# Designing a minibinder for Cobalt-precorrin-5A hydrolase

The target, Cobalt-precorrin-5A hydrolase, has this sequence: MTAISTAPTLVVGLGCQRGCPASTLRALLDQALQAHNIELRAIRALASLDLKRDEPGLLELAEQLALPLTLFNSTQLATYEPHLSHHSQIAFERTGCYGVAESAALALAEQLAQTPARLLILRQKYGQATLALASSA

The starting minibinder has this sequence: MLSRALLAYVYALVQFFLRIFRVYGRRSRRARRIFEDYLEAAFEREGFSEEERREIAEELERLLRRELRR

A model of the two together, with the target as the first chain:
């Protein structure tokens, strides 16, 4: 039996405006992890919305961290609407998703762990970037 | 045989590497370096045995070849 760690599966969900630099995403990530005493090494993967597939900052961040980036469509993320801490009408109008960072984090954490996920870091915003972190055991 | 959790992880890696190859081209030295670095980091982070690493790498290569034929 392969031992995937017994530690919880931690996933960072990311949202961004067009052209958001990787440095902005990284600063937000570092700040959020520090504030919650979570080591970067504990993060299993990154998640976002499929409309962000061509954002170079997201790809650059994933490369810097050597973490996979999984993209979900808005239909997949809509399942998580009841679990969001905040429902942004502007985000919904632009993307079809009320909260990309939180929804994507929950979706991927649940997918990787095959068990329900919960938010450990609620939506944080810095400049053009948003971030959330989900945990699934 | 890969567990459901490991299979889910492999599929996430496949999706990500397909994007890398699309961005940089499947023959790009940069794409190959990124692929190799990601695998090494992932294997270190997860603590897979040598046999598990071989099985995962083989499954990834097979799935990527299948997807890139399209």
């Amino acid at each position: 039996m392969t031992a995937i760690s017994t530690a919880p599966t931690l996933v960072v969900g990311l949202g961004c405006q067009r052209g958001c630099p990787a440095s902005t995403l990284r600063a937000l990530l570092d700040q959020a992890l520090q504030a919650h005493n979570i080591e970067l090494r504990a993060i299993r993967a990154l998640a976002s919305l499929d409309l962000k597939r061509d954002e170079p900052g997201l790809l650059e961040l994933a490369e810097q961290l050597a973490l996979p980036l999984t993209l979900f469509n808005s239909t997949q993320l809509a399942t998580y609407e009841p679990h969001l801490s905040h429902h942004s009408q502007i985000a919904f109008e632009r993307t079809g998703c009320y909260g990309v960072a939180e929804s994507a984090a929950l979706a991927l954490a649940e997918q990787l762990a095959q068990t329900p996920a919960r938010l450990l870091i609620l939506r944080q915003k810095y400049g053009q970037a948003t971030l959330a972190l989900a945990s699934s055991a | 045989m890969l567990s459901r959790a490991l299979l889910a992880y492999v599929y996430a890696l496949v999706q990500f590497f397909l994007r890398i190859f699309r961005v940089y081209g499947r023959r790009s030295r940069r794409a190959r370096r990124i692929f190799e670095d990601y695998l090494e980091a992932a294997f270190e982070r997860e603590g897979f045995s040598e046999e598990e690493r071989r099985e995962i790498a083989e499954e990834l290569e097979r799935l990527l070849r299948r997807e890139l034929r399209r």

Nothing here is measured in an experiment: all structures and binding effects are computational predictions.

## A5Q

Which is predicted to bind more strongly, the A5Q variant or the starting design? The variant appears stronger.

In the binder's first helix, A5 only grazes target L112. The longer glutamine rests against target A113 and hydrogen-bonds to its backbone, so reach and a polar tip probably both help. Elsewhere, binder R45 gains a hydrogen bond to the backbone of target A66, and binder E46 and F48 meet target I4. This variant becomes the template, the design on which further substitutions are made and judged.

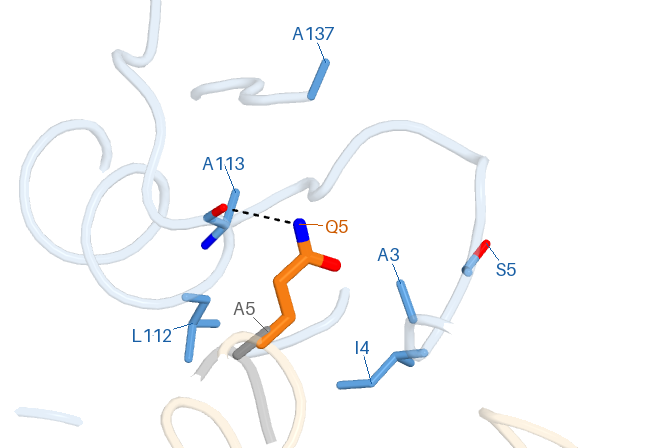
A5Q near target L112 and A113, with the old side chain in gray, the new one in orange and target residues in blue. The close-ups each come from a single predicted structure, whose polar contacts are dashed; the description keeps to bonds found in a majority of the models.

## Y38N

Is predicted binding impaired by Y38N? Not at all; it is greatly enhanced.

Y38, in the second helix, hydrogen-bonds to the backbone of target A62 and E63 and lies against E63, A66, L67 and P68. Asparagine keeps only the packing with A66 and L67. Binder R45 also loses its new hydrogen bond, while binder Y9 gains contact with target L112. The contacts do not explain so large an improvement, though a smaller side chain may let the helices settle more comfortably. Y38N joins the template.

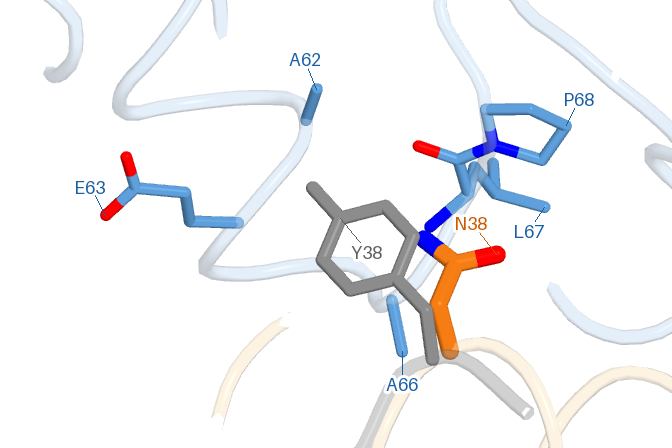
Y38N beside target A62, E63, A66, L67 and P68.

## A12G/V23L

Would A12G/V23L be a gain or a loss for predicted binding? A large loss.

In the template's first helix, A12 brushes target T70, Q111 and L112, and V23 sits against target L59. The variant cannot be placed reliably on the target. Glycine may weaken the helix, or leucine may fit poorly beside L59, but neither is tested alone. The template stays.

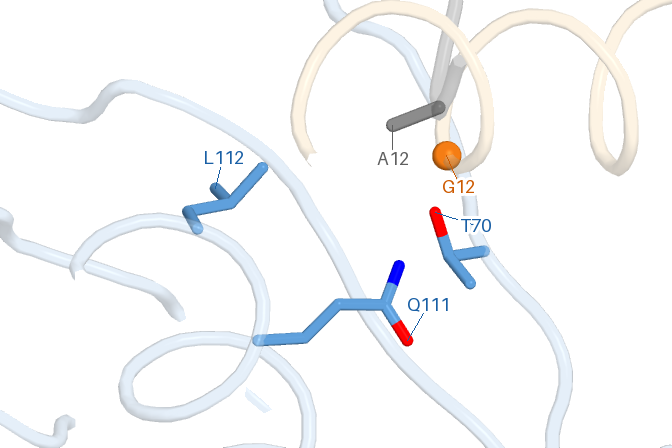
A12G near target T70, Q111 and L112.

## L13I/F16Y

How does L13I/F16Y rank against the template in predicted binding? The variant appears stronger.

Both positions lie in the first helix. Isoleucine keeps the leucine's contact with target P68. Tyrosine keeps the phenylalanine's contacts with target A62, P68 and L69 but leaves L59, as do binder I20 and Y24; binder N38 leaves target A66.

Meanwhile, binder M1 and S3 form backbone hydrogen bonds with target T2, and binder L2 packs against it. These may contribute, although the credit cannot be divided between the substitutions. Both are carried forward.

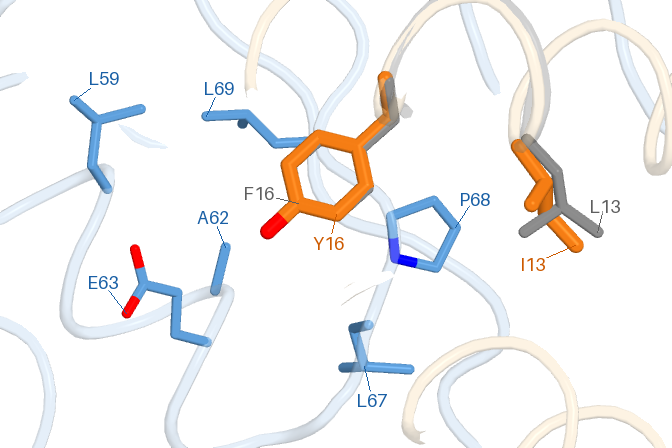
F16Y and L13I around target L59, A62, P68 and L69.

## Y16N/R19W/I20P/E46K

Does Y16N/R19W/I20P/E46K impair predicted binding? Yes, severely, leaving no dependable model of the complex.

Asparagine removes the ring that covers target A62, P68 and L69. Tryptophan replaces an arginine that hydrogen-bonds to the backbone of target L69 and touches L71. Proline, lacking a backbone NH, may disrupt the first helix near target L59. In the second helix, lysine puts a positive charge where E46 forms a salt bridge with target R44. Any of these could be responsible, and none is kept.

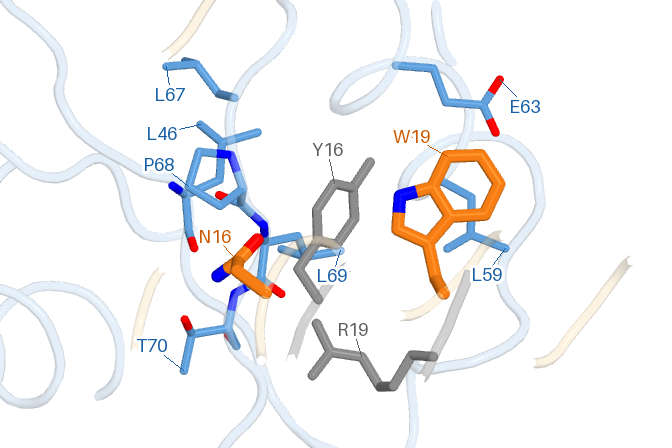
R19W and Y16N near target L59, P68 and L69, with the variant laid onto the template's pose.

## Q5E/N38A

Is Q5E/N38A expected to bring a gain or a loss in binding? A large loss, with no clear placement on the target.

In the template, Q5 rests on target A113, while N38 hydrogen-bonds to the backbone of target L67 and touches L67 and P68. Glutamate adds a charge and cannot donate a hydrogen bond, and alanine has no polar side chain at all. Neutral amides plausibly suit these sites near exposed backbone, but the pair does not reveal which matters more. Both amides stay.

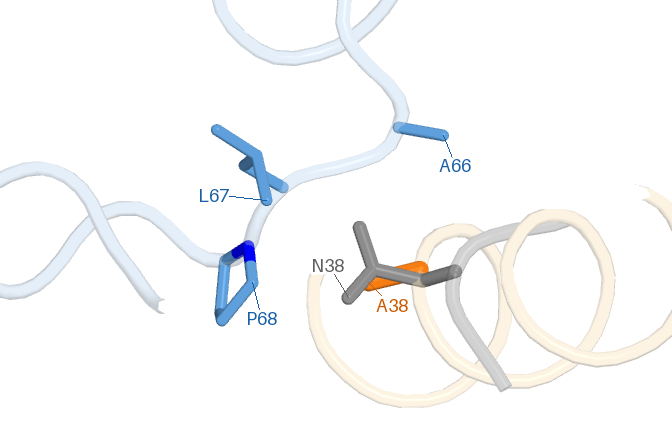
N38A beside target A66, L67 and P68.

## Y9F

Rank Y9F against the template: which is predicted to bind more strongly? The template, by a wide margin.

Y9, in the first helix, lies against target I4, R44 and L112 and hydrogen-bonds to the backbone of R44. Phenylalanine lacks the hydroxyl for that bond, and the variant has no trustworthy pose. The bond may help secure this particular template, though that is only an inference. Tyrosine stays.

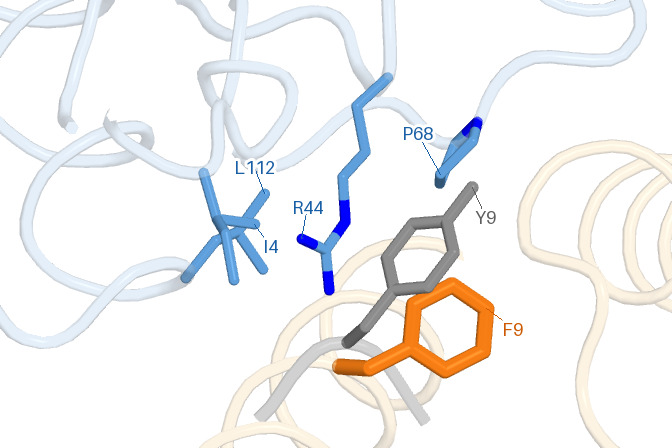
Y9F among target I4, R44, P68 and L112.

## Y9F/I13V/R22Y/A41V

Is modelled binding impaired by Y9F/I13V/R22Y/A41V? Yes, greatly, and the binder's position is again uncertain.

Besides removing the hydroxyl of Y9, this step shortens I13, which touches target P68. It also changes R22, which has no consistent partner, and enlarges A41, which skims target A66 from the second helix. Y9F alone gives a large drop on this template, so little can be learned about the others. The template is unchanged.

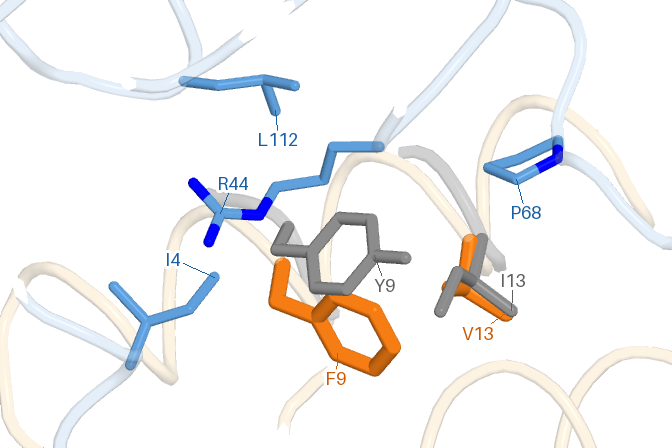
Y9F and I13V near target I4, R44, P68 and L112, with the variant laid onto the template's pose.

## M1N

Would M1N be a gain or a loss for computed binding? A loss.

M1, at the binder's tip, shares a backbone hydrogen bond with target T2, whereas asparagine makes no lasting contact. Binder S3 and L6 also lose contacts with target T2 or A3, although binder Q5 regains its bond to target A113 and binder E46 packs against target R44. A side-chain change can apparently unsettle backbone pairing, perhaps by shifting the end of the chain. Methionine stays.

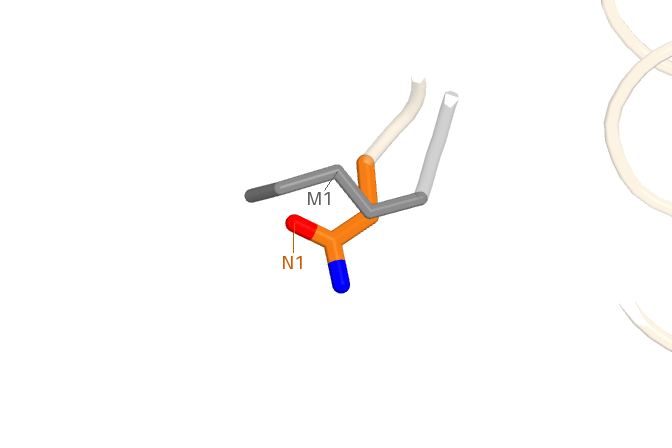
M1N, with no target residue close enough to be drawn.

## R19L/Y24H/A42I/F48Y

Which is expected to bind more strongly, R19L/Y24H/A42I/F48Y or the template? The variant appears stronger.

Position 19 gives up its contacts with target L69 and L71, and the leucine settles against target L59. H24 preserves the tyrosine's hydrogen bond and packing with target E63. In the second helix, I42 reaches target P68, where alanine had no regular contact. Loop position 48 leaves target I4 and only brushes R44.

Binder Q5, Y9 and Y16 add contacts with target Q114, P68 and L59, respectively, while the binder's first residues release target T2. Better nonpolar coverage of L59 and P68 is a plausible cause, but no substitution is isolated. All four enter the template.

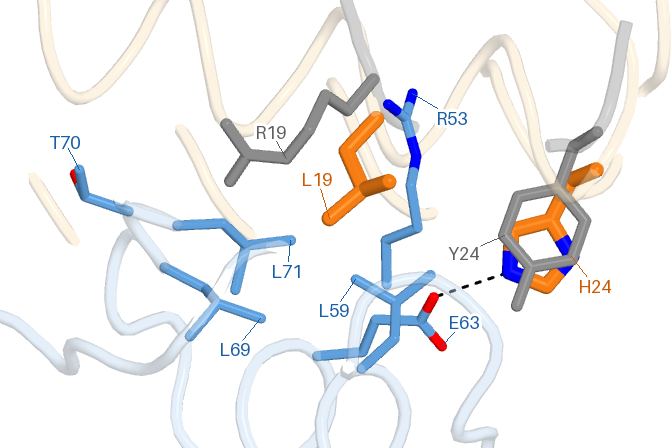
R19L and Y24H near target L59, E63, L69 and L71.

## R22E

Does R22E impair predicted binding? No, it is preserved.

R22, in the first helix, now forms a salt bridge with target D54 but also lies against the like-charged R53. Glutamate bridges to R53 instead. Binder L19 gains contact with R53, and binder Q5 leaves target Q114. With opposite charges side by side on the target, reversing the binder's charge seems merely to exchange partners. The template keeps R22.

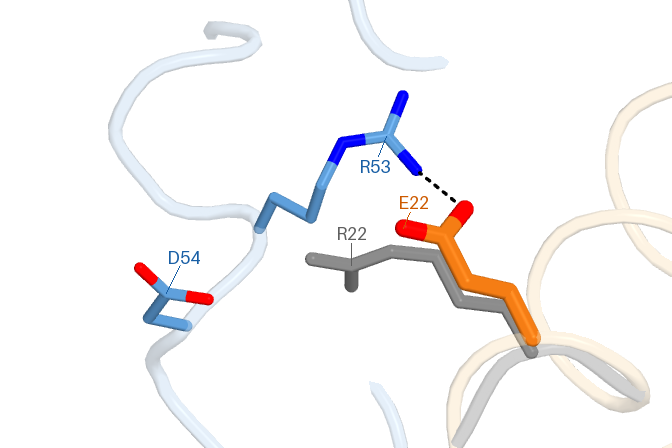
R22E beside target R53 and D54.

## Q5D/L19Y/R22K/H24N

Would Q5D/L19Y/R22K/H24N be a predicted gain or loss for binding? A large loss, and no convincing complex emerges.

Aspartate shortens and charges the side chain facing target A113 and Q114, and tyrosine adds bulk at target L59. Lysine retains the positive charge near target D54, while asparagine may struggle to reach target E63. This step and Q5E/N38A both put an acid at position 5, which is suggestive, but other substitutions accompany it each time. None is adopted.

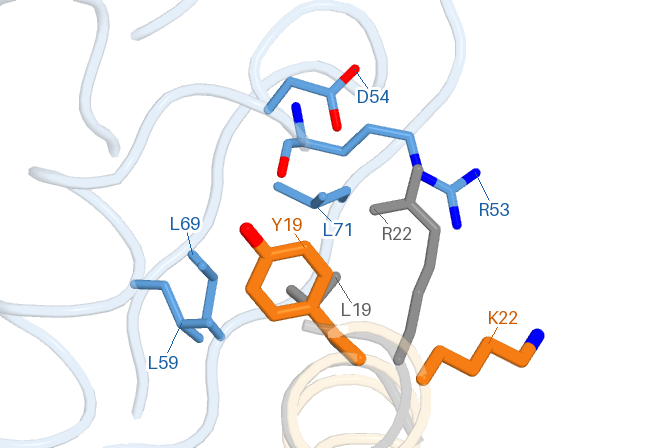
L19Y and R22K near target R53, D54 and L59, with the variant laid onto the template's pose.

## A8F/Y16I

How does A8F/Y16I compare with the template in predicted binding? The template appears far stronger, and the variant's pose is unresolved.

A8, in the first helix, sits against target L112, where phenylalanine may be too large. Y16 now spans target L59, A62, P68 and L69 and hydrogen-bonds to the backbone of A62 and E63. Isoleucine supplies neither the broad ring nor the hydroxyl. Either substitution could account for the drop, and the template stays.

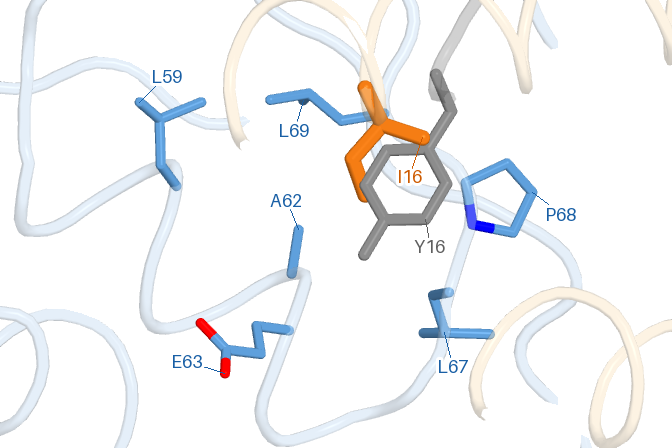
Y16I among target L59, A62, E63, P68 and L69.

## V23R

Is computed binding impaired by V23R? No, it is about the same.

Valine touches target L59. Arginine keeps that contact, extends to target P56 and forms a salt bridge with E60. Binder L19 reaches target L69, but binder Y16 loses its packing with L59 and binder H24 its packing with E63. These shifts may cancel, and an exposed salt bridge often adds little because water competes for both charges. V23 stays.

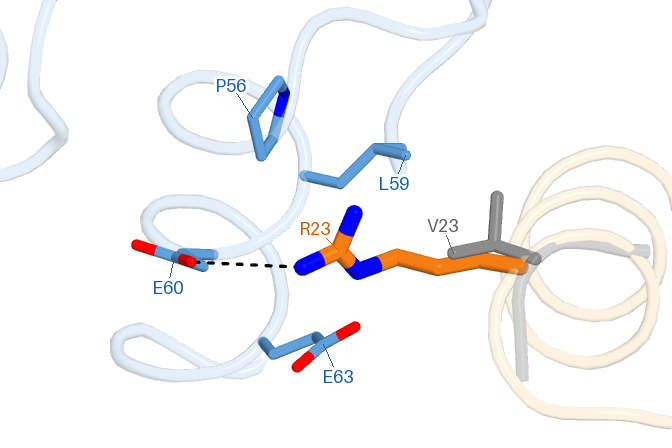
V23R near target P56, L59, E60 and E63.

## Y9F

On the present template, would Y9F be a gain or a loss for predicted binding? Neither one.

Phenylalanine loses the hydrogen bond to the backbone of target R44 but keeps the packing with R44, P68 and L112. The same substitution was very costly before R19L/Y24H/A42I/F48Y. Perhaps the added packing around L59 and P68 now makes the hydroxyl dispensable. A substitution's effect can depend on the rest of the design. The template retains Y9.

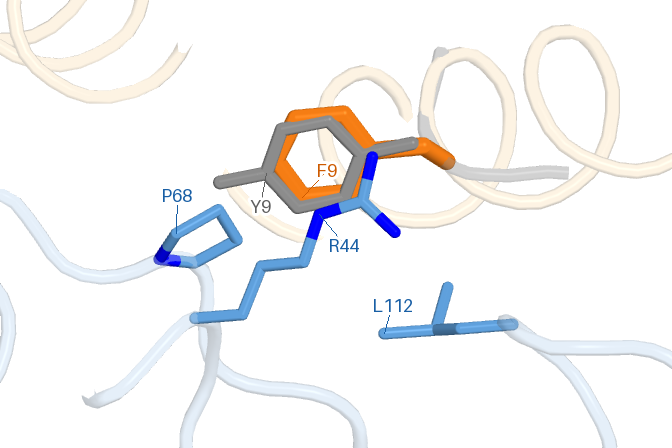
Y9F against target R44, P68 and L112.

## R4P/N38Q/I42F/E46G

Which is predicted to bind more strongly, R4P/N38Q/I42F/E46G or the template? The template does.

Early in the first helix, proline packs against target Q114, which arginine only grazed. Position 38 trades a hydrogen bond to the backbone of target E63 for bonds to the backbone of A66 and L67. However, F42 loses the isoleucine's contact with target P68, and G46 loses the salt bridge with target R44.

Binder R30 gains a salt bridge with target E63, while binder Y16 loses its bond to target A62 and binder R45 leaves target R41. The lost contacts probably outweigh the new ones, and the template stands.

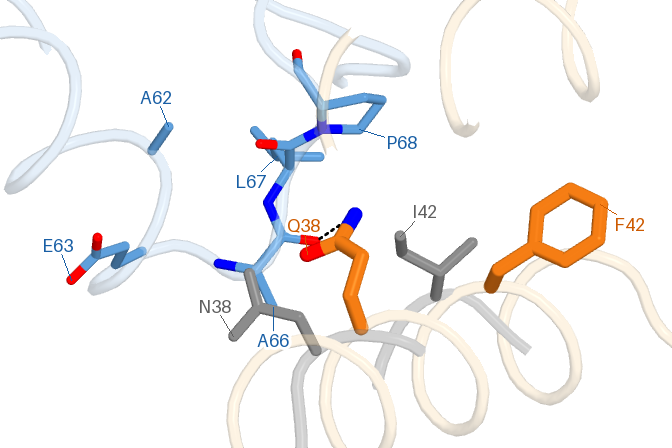
N38Q and I42F near target E63, A66, L67 and P68.

## What the target wants from a binder

The best design carries A5Q/L13I/F16Y/R19L/Y24H/Y38N/A42I/F48Y. Its interface is modelled with confidence, and it is predicted to bind far better than the starting design.

Its sequence is: MLSRQLLAYVYAIVQYFLLIFRVHGRRSRRARRIFEDNLEAIFEREGYSEEERREIAEELERLLRRELRR

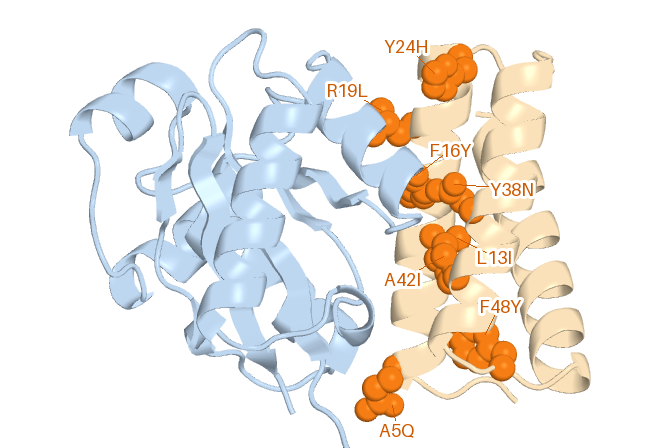
The final complex, with the target in pale blue, the binder in pale orange and side chains that differ from the start as orange spheres.

The predictions favor nonpolar coverage of target L59 and P68. Binder L19, I20 and V23 surround L59, binder I13 and I42 meet P68, and an aromatic ring at position 16 spans both. Another ring at position 9 lies between target R44, P68 and L112, with a small A8 alongside. Tyrosine is the safer choice at 9, since its hydroxyl matters in one template though not in another.

Around this core, the predictions favor neutral amides: glutamine at 5 near target A113, and asparagine rather than tyrosine at 38 near target A66. These preferences have the clearest support, from single substitutions. The best design also offers a hydrogen-bond donor at 24 to target E63 and an acid at 46 to target R44. Charge reversal at 22 or an added charge at 23 brings no predicted benefit.

The predictions discourage asparagine at position 1. More tentatively, because these changes come only in combinations, they argue against an acid at 5, bulk at 8, glycine or proline in the middle of the first helix, and removing the ring at 16 or the acid at 46.